# Nanobody substitutions against an Actinomycetes carrier domain-containing protein

Target, a carrier domain-containing protein from Actinomycetes: MTPTQARRAEVNDAVKRIVALESRLSLAPHEIPDAEPLNGDLLKVNSLGFLGMLVRLEDELDVTLPDDLFTGRTFHTVADLTGVVLLAVGEQS

Starting nanobody, numbered sequentially rather than by an antibody scheme: QVQLQESGGGLVQAGGSLRLSCAASGSLPDDTIVGWYRQAPGKQREFVAISVDGRTKYAGSVKGRFTISRDNAKNTVYLQMNSLEPEDTAVYYCNVDIDNEEYWGQGTQVTVSA

Folding the sequences together gives this model.
């Protein structure tokens, strides 16, 4: 596994762990598909819960997420959120 | 079941300050997510501030001017609003998330005159 692949897996696991926590689910990260909707049959992340989850991700990953995530940008799936977080983590240059 | 009651709104001149209060009908667990939103006439409700796990985040338009806080002994959430501008005019709503259940107050009007 390359360093870039390891970093992606780390972020993906963190996103899935925190989404499960917010949804009050006792699921391991590997039990949540990347394509899983953030507000669907399995994951039930409400509006305020979504913002709380973003704050928790910032703290766990020690990053600053873009402000537009807090003001109305929407995401459909776990993979969509992971992708945006990866960009924030990777913006070290 | 939690009921929320906002207070502290009113008319204030630009540059002024207001402190909004949001009293909860019962104890708020420590892991409660608390937030403030606002809705100006003809606009959609927008995020203002959130507090979770002792951390806070603000909308860019209010950052540095507004402060969210809570007093667990009084089961009350606050929004301190400083350096108010006419564009801050809106109905302000508090909300909380307890165990993935969202509860909203009825709102309090804030009007900032030039």
């Amino acid at each position: 596994m390359t360093p870039t692949q390891a970093r992606r897996a780390e972020v993906n696991d963190a996103v899935k762990r925190i989404v499960a926590l917010e949804s009050r689910l006792s699921l391991a990260p590997h039990e949540i598909p990347d394509a899983e909707p953030l507000n669907g049959d399995l994951l039930k992340v409400n509006s305020l819960g979504f913002l709380g989850m973003l704050v928790r991700l910032e703290d766990e990953l020690d990053v600053t997420l873009p402000d537009d995530l807090f003001t109305g940008r929407t995401f459909h799936t776990v993979a969509d959120l992971t992708g945006v977080v990866l960009l924030a983590v990777g913006e070290q240059s | 079941q939690v009921q929320l009651q906002e207070s502290g709104g009113g008319l204030v001149q630009a540059g002024g300050s207001l402190r909004l209060s949001c009293a909860a009908s019962g104890s708020l667990p420590d892991d409660t997510i608390v937030g403030w939103y606002r809705q100006a006439p003809g606009k959609q409700r927008e995020f203002v501030a959130i507090s979770v796990d002792g951390r806070t985040k603000y909308a860019g338009s209010v950052k540095g001017r507004f402060t969210i806080s809570r007093d667990n002994a009084k089961n009350t959430v606050y929004l301190q609003m400083n350096s108010l501008e006419p564009e801050d005019t809106a109905v302000y709503y508090c909300n909380v998330d307890i165990d993935n259940e969202e509860y909203w107050g009825q709102g309090t009007q804030v009007t900032v005159s030039a």

All structures and binding outcomes here are computer predictions, not measurements.

## p.Asp53Arg/p.Val96Met

What happens with a charge reversal in the binder's CDR2 and a longer side chain in CDR3?

Prediction: Binding is impaired, so the starting design remains the parent. Binder Asp53 forms a salt bridge with target Arg56, whereas arginine sets positive charge against positive charge, a plausible penalty. Binder position 96 only grazes target Leu48 with either residue, though nearby CDR3 hydrogen bonds to the target backbone disappear. Either substitution could contribute.

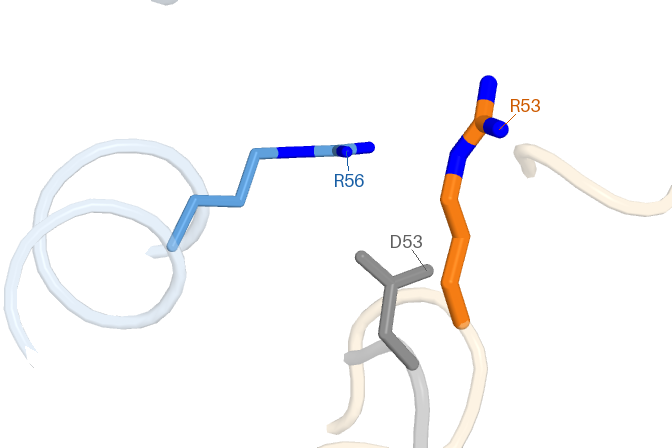
Close-up of p.Asp53Arg with target Arg56, showing the old side chain in gray, the new in orange and the target in blue. These views use one predicted model apiece and draw its polar contacts as dashes; the discussion ignores those that don't recur across predictions.

## p.Pro29Thr

Does exchanging proline for threonine in CDR1 matter?

Prediction: Affinity is essentially unchanged, and the parent stays. Neither residue makes lasting contact with the target, which probably explains the tolerance.

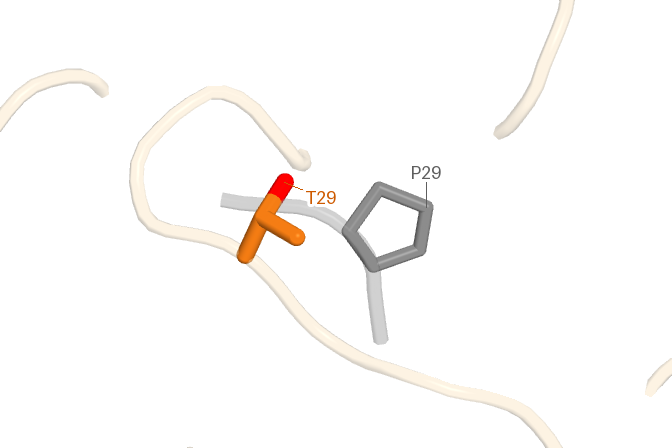
Close-up of p.Pro29Thr, with the old binder overlaid on the new pose and no target residue near enough to draw.

## p.Val52Thr/p.Glu102Gln

How does the binder fare with a hydroxyl added in CDR2 and a charge removed in CDR3?

Prediction: Affinity is lower, and the pair is dropped. In the parent, Val52 rests against target Gly52 and Val55, while Glu102 touches target Asn46 and Leu48 and hydrogen-bonds to the Leu48 backbone. Threonine may be too polar for that nonpolar helix surface, but the variant has no reliable pose, so the cause is uncertain.

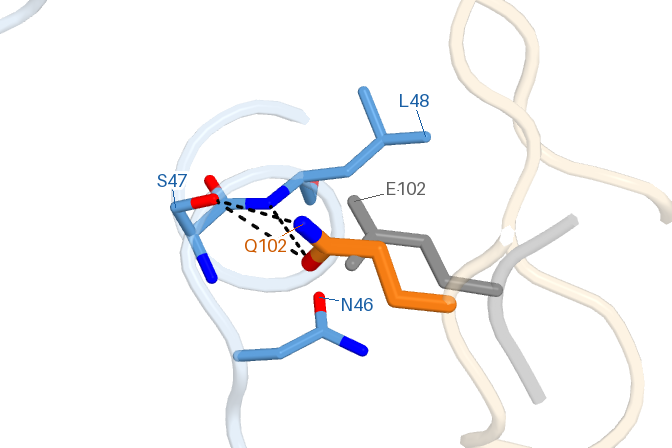
Close-up of p.Glu102Gln with target Asn46, Ser47 and Leu48.

## p.Gly35Phe/p.Asp53Leu

What do hydrophobic side chains at these CDR1 and CDR2 positions do?

Prediction: This variant is expected to reduce affinity sharply and is set aside. Binder Gly35 lies at the edge of contact with target Leu48, where a ring may not fit. Leucine also cannot reproduce binder Asp53's salt bridge to target Arg56. Both explanations are tentative, since the modelled pose is unreliable.

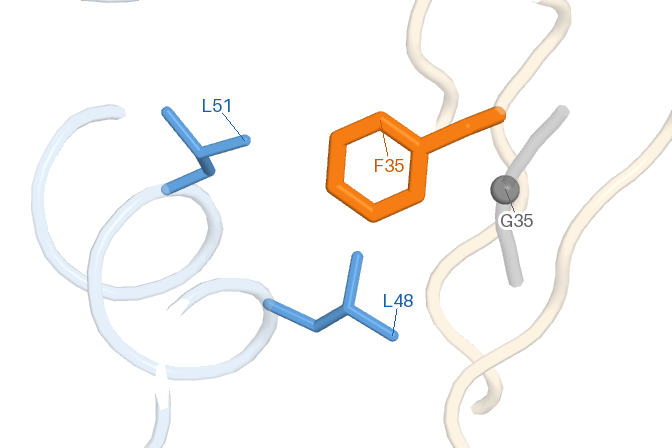
Close-up of p.Gly35Phe with target Leu48 and Leu51.

## p.Arg55Leu/p.Asn100His

What follows from leucine in CDR2 together with histidine in CDR3?

Prediction: Binding improves, and this variant becomes the parent. Binder Leu55 gives up arginine's salt bridge to target Asp59 but still lies against target Val55 and Asp59, so nonpolar contact may suffice here. Binder Asn100 hydrogen-bonds to target Asn46 and the Lys44 backbone, while His100 bonds to Asn46 through its own backbone. The contacts do not clearly explain the gain, and neither substitution can be credited alone.

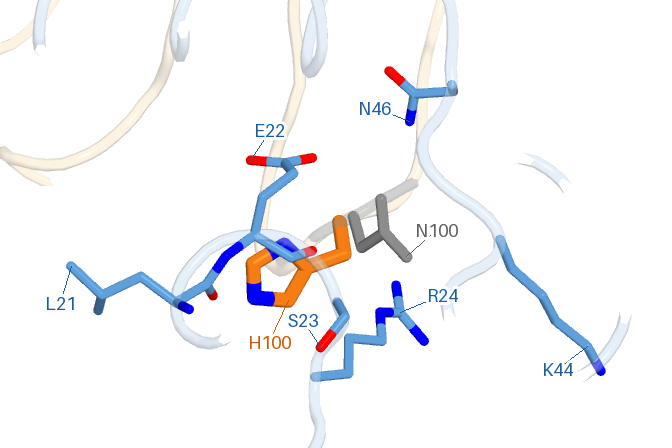
Close-up of p.Asn100His with target Leu21, Glu22, Ser23, Arg24, Lys44 and Asn46.

## p.Glu102Phe

How does an aromatic ring compare with glutamate late in CDR3?

Prediction: The ring impairs binding and is not kept. Binder Phe102 still touches target Asn46 and Leu48, but it cannot accept glutamate's hydrogen bond from the Leu48 backbone. Binder His100 also loses its bond to target Asn46. Packing alone seems a poor replacement for these polar contacts.

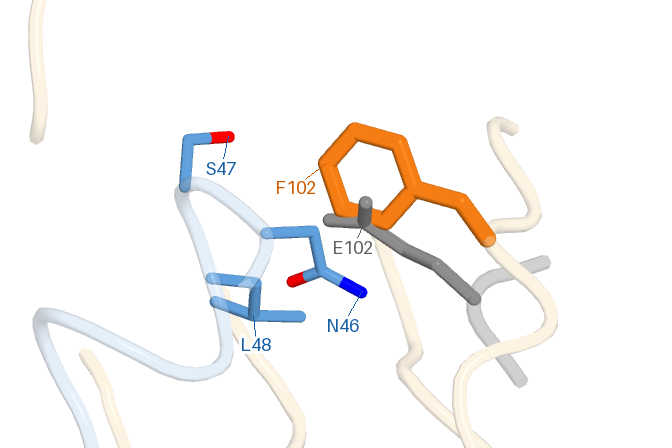
Close-up of p.Glu102Phe with target Asn46, Ser47 and Leu48.

## p.Gly35Lys

What is the effect of a long, charged side chain at the end of CDR1?

Prediction: Affinity is much lower, so glycine stays. Lysine, like glycine, scarcely reaches target Leu48, but other contacts shift. Binder Ile50 trades target Leu48 for Val55, and binder His100 loses its hydrogen bond to target Asn46. Together with the earlier phenylalanine variant, this suggests that position 35 has little room.

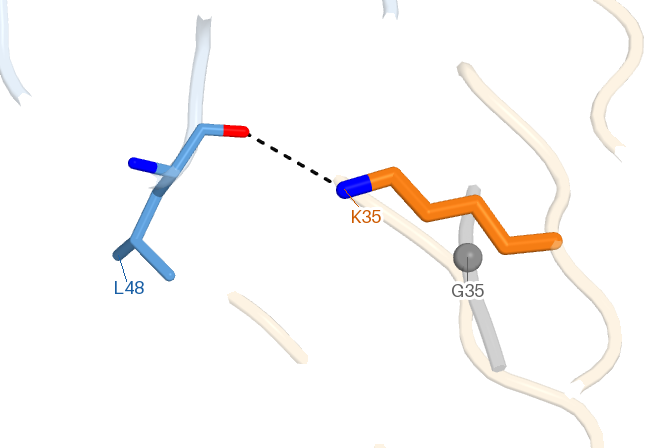
Close-up of p.Gly35Lys with target Leu48.

## p.Asp97Ser

What changes when a CDR3 aspartate becomes a small, neutral serine?

Prediction: The substitution is expected to enhance affinity and joins the parent. Binder Asp97 hydrogen-bonds to target Asn46 and touches Leu48, but it also sits near the negative charge of target Glu22. Serine preserves the useful contacts without the charge, so relief of repulsion is the likely benefit.

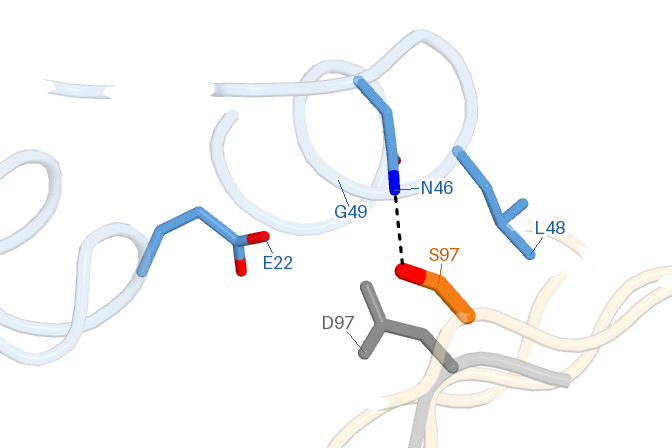
Close-up of p.Asp97Ser with target Glu22, Asn46, Leu48 and Gly49.

## p.Ile50Lys

How does lysine compare with isoleucine at the start of CDR2?

Prediction: Binding is severely impaired, and the parent is retained. Binder Ile50 nestles against target Leu48 and Leu51. Burying a charge among these leucines would probably be costly, although the variant yields no dependable pose in which to check this.

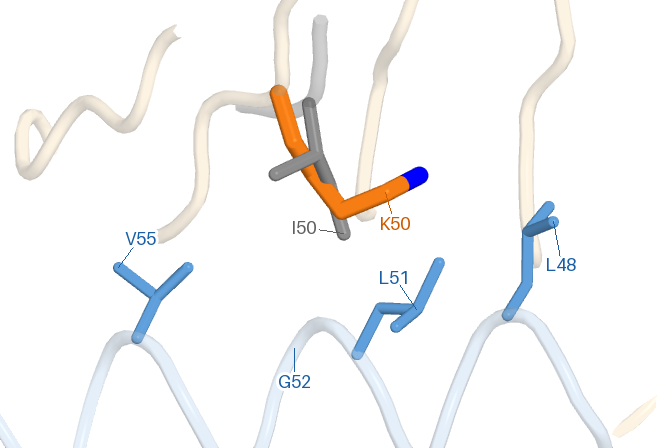
Close-up of p.Ile50Lys with target Leu48, Leu51, Gly52 and Val55.

## p.Asp31Glu

Does lengthening an acidic side chain in CDR1 make a difference?

Prediction: Affinity stays about level, and the parent keeps aspartate. Both residues form a salt bridge with target Arg24, whose flexible side chain can presumably accommodate either length.

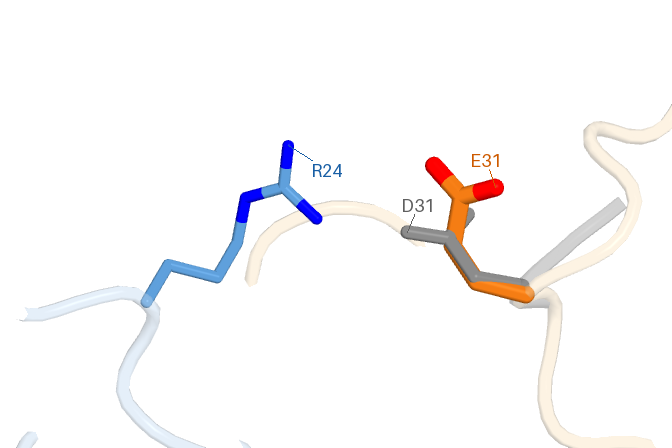
Close-up of p.Asp31Glu with target Arg24.

## p.Ile50Phe/p.Leu55Val

What if one hydrophobic CDR2 residue grows while another shrinks?

Prediction: Affinity is far lower, and neither substitution is kept. Binder Phe50 leaves target Leu48 and lies against Leu51, Val55 and Phe70. The valine at binder position 55 touches target Val55 but no longer Asp59. New contacts appear, including a salt bridge from binder Lys63 to target Asp67, but binder Asp31 and Asp53 lose their bridges to target Arg24 and Arg56. The ring may be pushing the binder out of register.

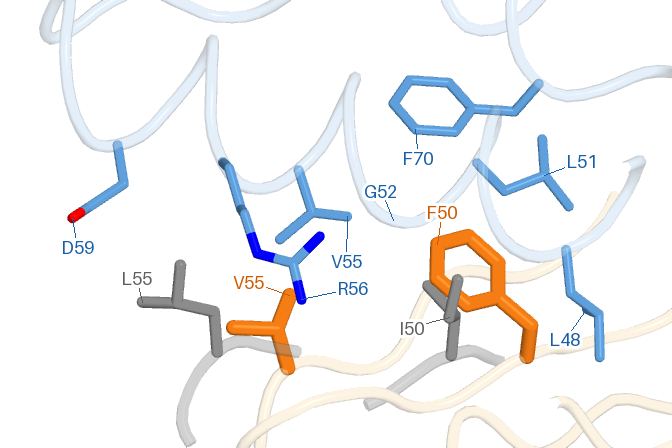
Close-up of p.Ile50Phe/p.Leu55Val with target Leu48, Leu51, Gly52, Val55, Arg56, Asp59 and Phe70.

## p.Ile50Phe/p.Asn95Val

How does the same phenylalanine behave alongside valine in CDR3?

Prediction: This pair is expected to reduce affinity greatly and is discarded. Binder Phe50 keeps target Leu48 and Leu51 and adds Gly52 and Val55, while binder Val95 meets Leu48 more fully than asparagine does. However, binder Phe47 loses target Leu51, and binder His100 loses a hydrogen bond to the target Ser23 backbone. Crowding by Phe50 would fit both variants that carry it, though neither tests it alone.

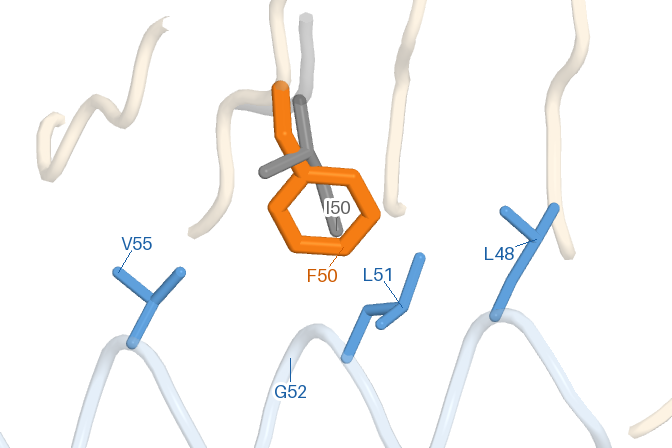
Close-up of p.Ile50Phe with target Leu48, Leu51, Gly52 and Val55.

## p.Leu55Arg/p.Ser97Asn

What comes of restoring the CDR2 arginine while placing asparagine in CDR3?

Prediction: Binding is strongly impaired, so leucine and serine remain. Binder Arg55 regains its salt bridge to target Asp59. Binder Asn97 keeps serine's contacts with target Asn46 and Leu48 and adds a hydrogen bond to Glu22, while binder His100 slips off target Lys44. These contacts do not readily explain so large a drop, and extra polar bonds are no guarantee of a better prediction.

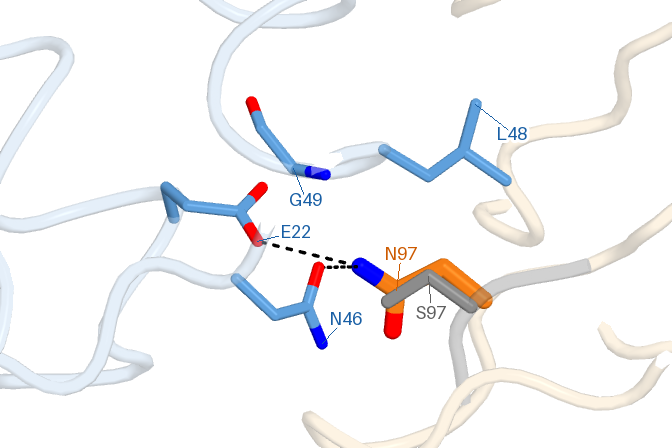
Close-up of p.Ser97Asn with target Glu22, Asn46, Leu48 and Gly49.

## p.Ile33Val/p.Ile50Val

What happens when isoleucines in CDR1 and CDR2 are each trimmed to valine?

Prediction: Affinity is higher, and both substitutions pass into the parent. Binder Val33 touches target Gly52 as well as Leu48, while binder Val50 keeps target Leu51 and releases Leu48. Binder Val52 now reaches target Arg56, and binder Asn95 settles against target Leu48. The gain comes despite the loss of binder Asp99's salt bridge to target Arg24 and binder Glu102's bond to the Leu48 backbone. Smaller side chains may let the target helix sit more snugly, though their separate effects are unknown.

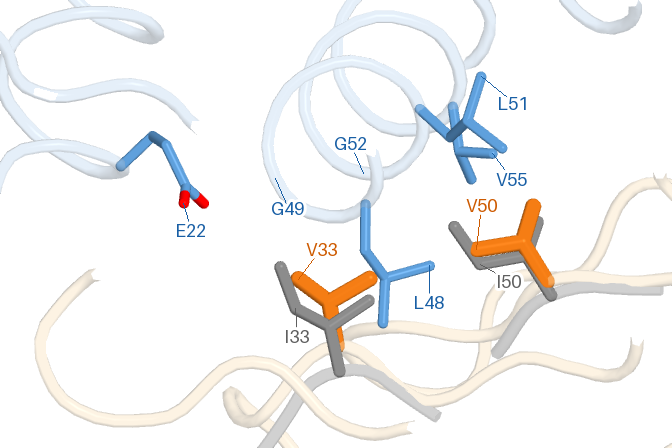
Close-up of p.Ile33Val/p.Ile50Val with target Glu22, Leu48, Gly49, Leu51, Gly52 and Val55.

## p.Asp53Trp

How does tryptophan compare with aspartate in CDR2?

Prediction: Tryptophan impairs binding substantially and is not adopted. It merely brushes target Arg56, with which binder Asp53 forms a salt bridge. A new bridge from binder Lys57 to target Asp67 and the return of binder Glu102's backbone contact with target Leu48 do not compensate. This lone substitution supports the inference that position 53 needs its negative charge, consistent with the arginine and leucine variants.

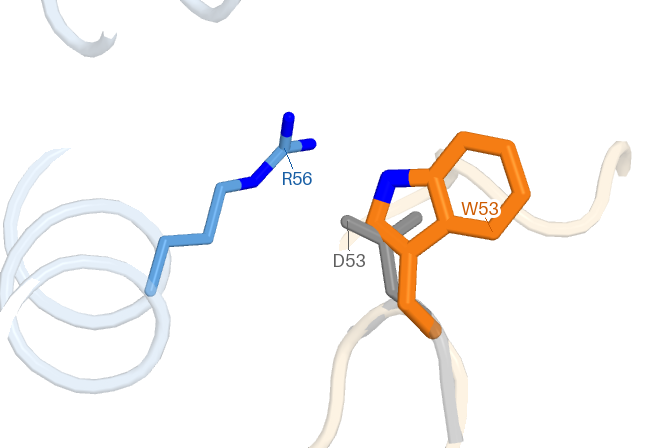
Close-up of p.Asp53Trp with target Arg56.

## p.Glu101Leu

What does swapping a CDR3 glutamate for leucine do?

Prediction: Affinity is comparable, and the parent stands. Either residue only skims target Asn46, suggesting a peripheral position. Neighboring binder Glu102 recovers its hydrogen bond to the target Leu48 backbone without evident benefit.

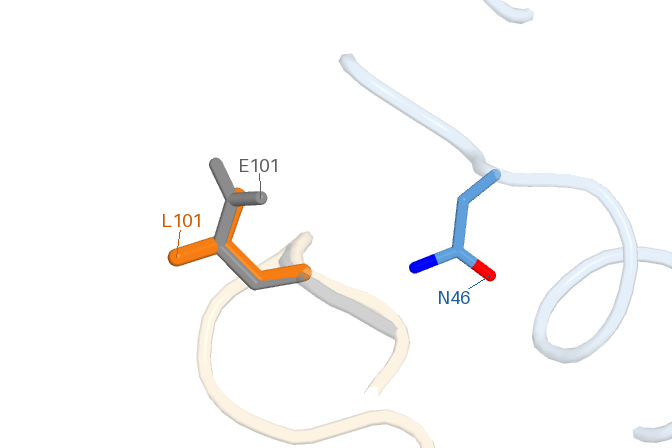
Close-up of p.Glu101Leu with target Asn46.

## The resulting design

The best design carries p.Ile33Val/p.Ile50Val/p.Arg55Leu/p.Asp97Ser/p.Asn100His. Its predicted affinity is far higher than that of the starting nanobody, and its interface is modelled with confidence.

Final nanobody: QVQLQESGGGLVQAGGSLRLSCAASGSLPDDTVVGWYRQAPGKQREFVAVSVDGLTKYAGSVKGRFTISRDNAKNTVYLQMNSLEPEDTAVYYCNVSIDHEEYWGQGTQVTVSA

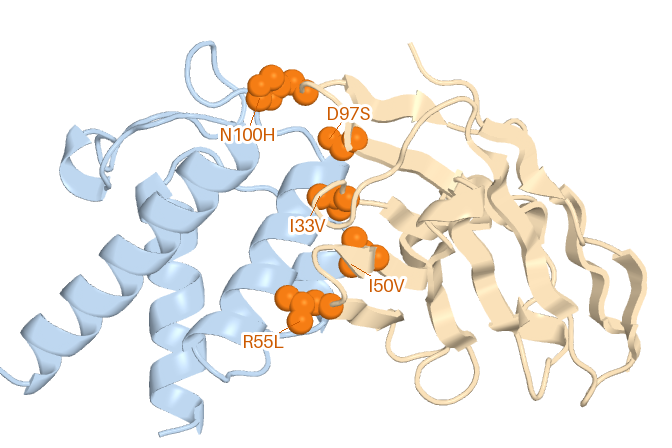
The whole final complex, with the target in pale blue, the binder in pale orange and side chains that differ from the start as orange spheres.

## What this target wants from a binder

The predictions favor compact, nonpolar side chains against the target helix bearing Leu48, Leu51, Gly52 and Val55. Binder Val33, Val50, Val52 and Leu55 cover this surface, with framework Phe47 against target Leu51 and Phe70. Glycine is preferred at binder position 35.

Around that patch, they favor complementary charges: binder Asp53 for target Arg56, aspartate or glutamate at binder position 31 for target Arg24, and binder Lys57, untested here, for target Glu58. In CDR3, small, neutral Ser97 suits target Asn46 beside acidic Glu22. Binder His100 lies against target Ser23 and Lys44, and binder Glu102 against target Asn46 and Leu48.

On the binder, the predictions argue against bulk at position 35, a charge or ring at 50, loss of the acid at 53, negative charge at 97 and a ring at 102. Positions 29 and 101 tolerate the substitutions tried, with no predicted gain.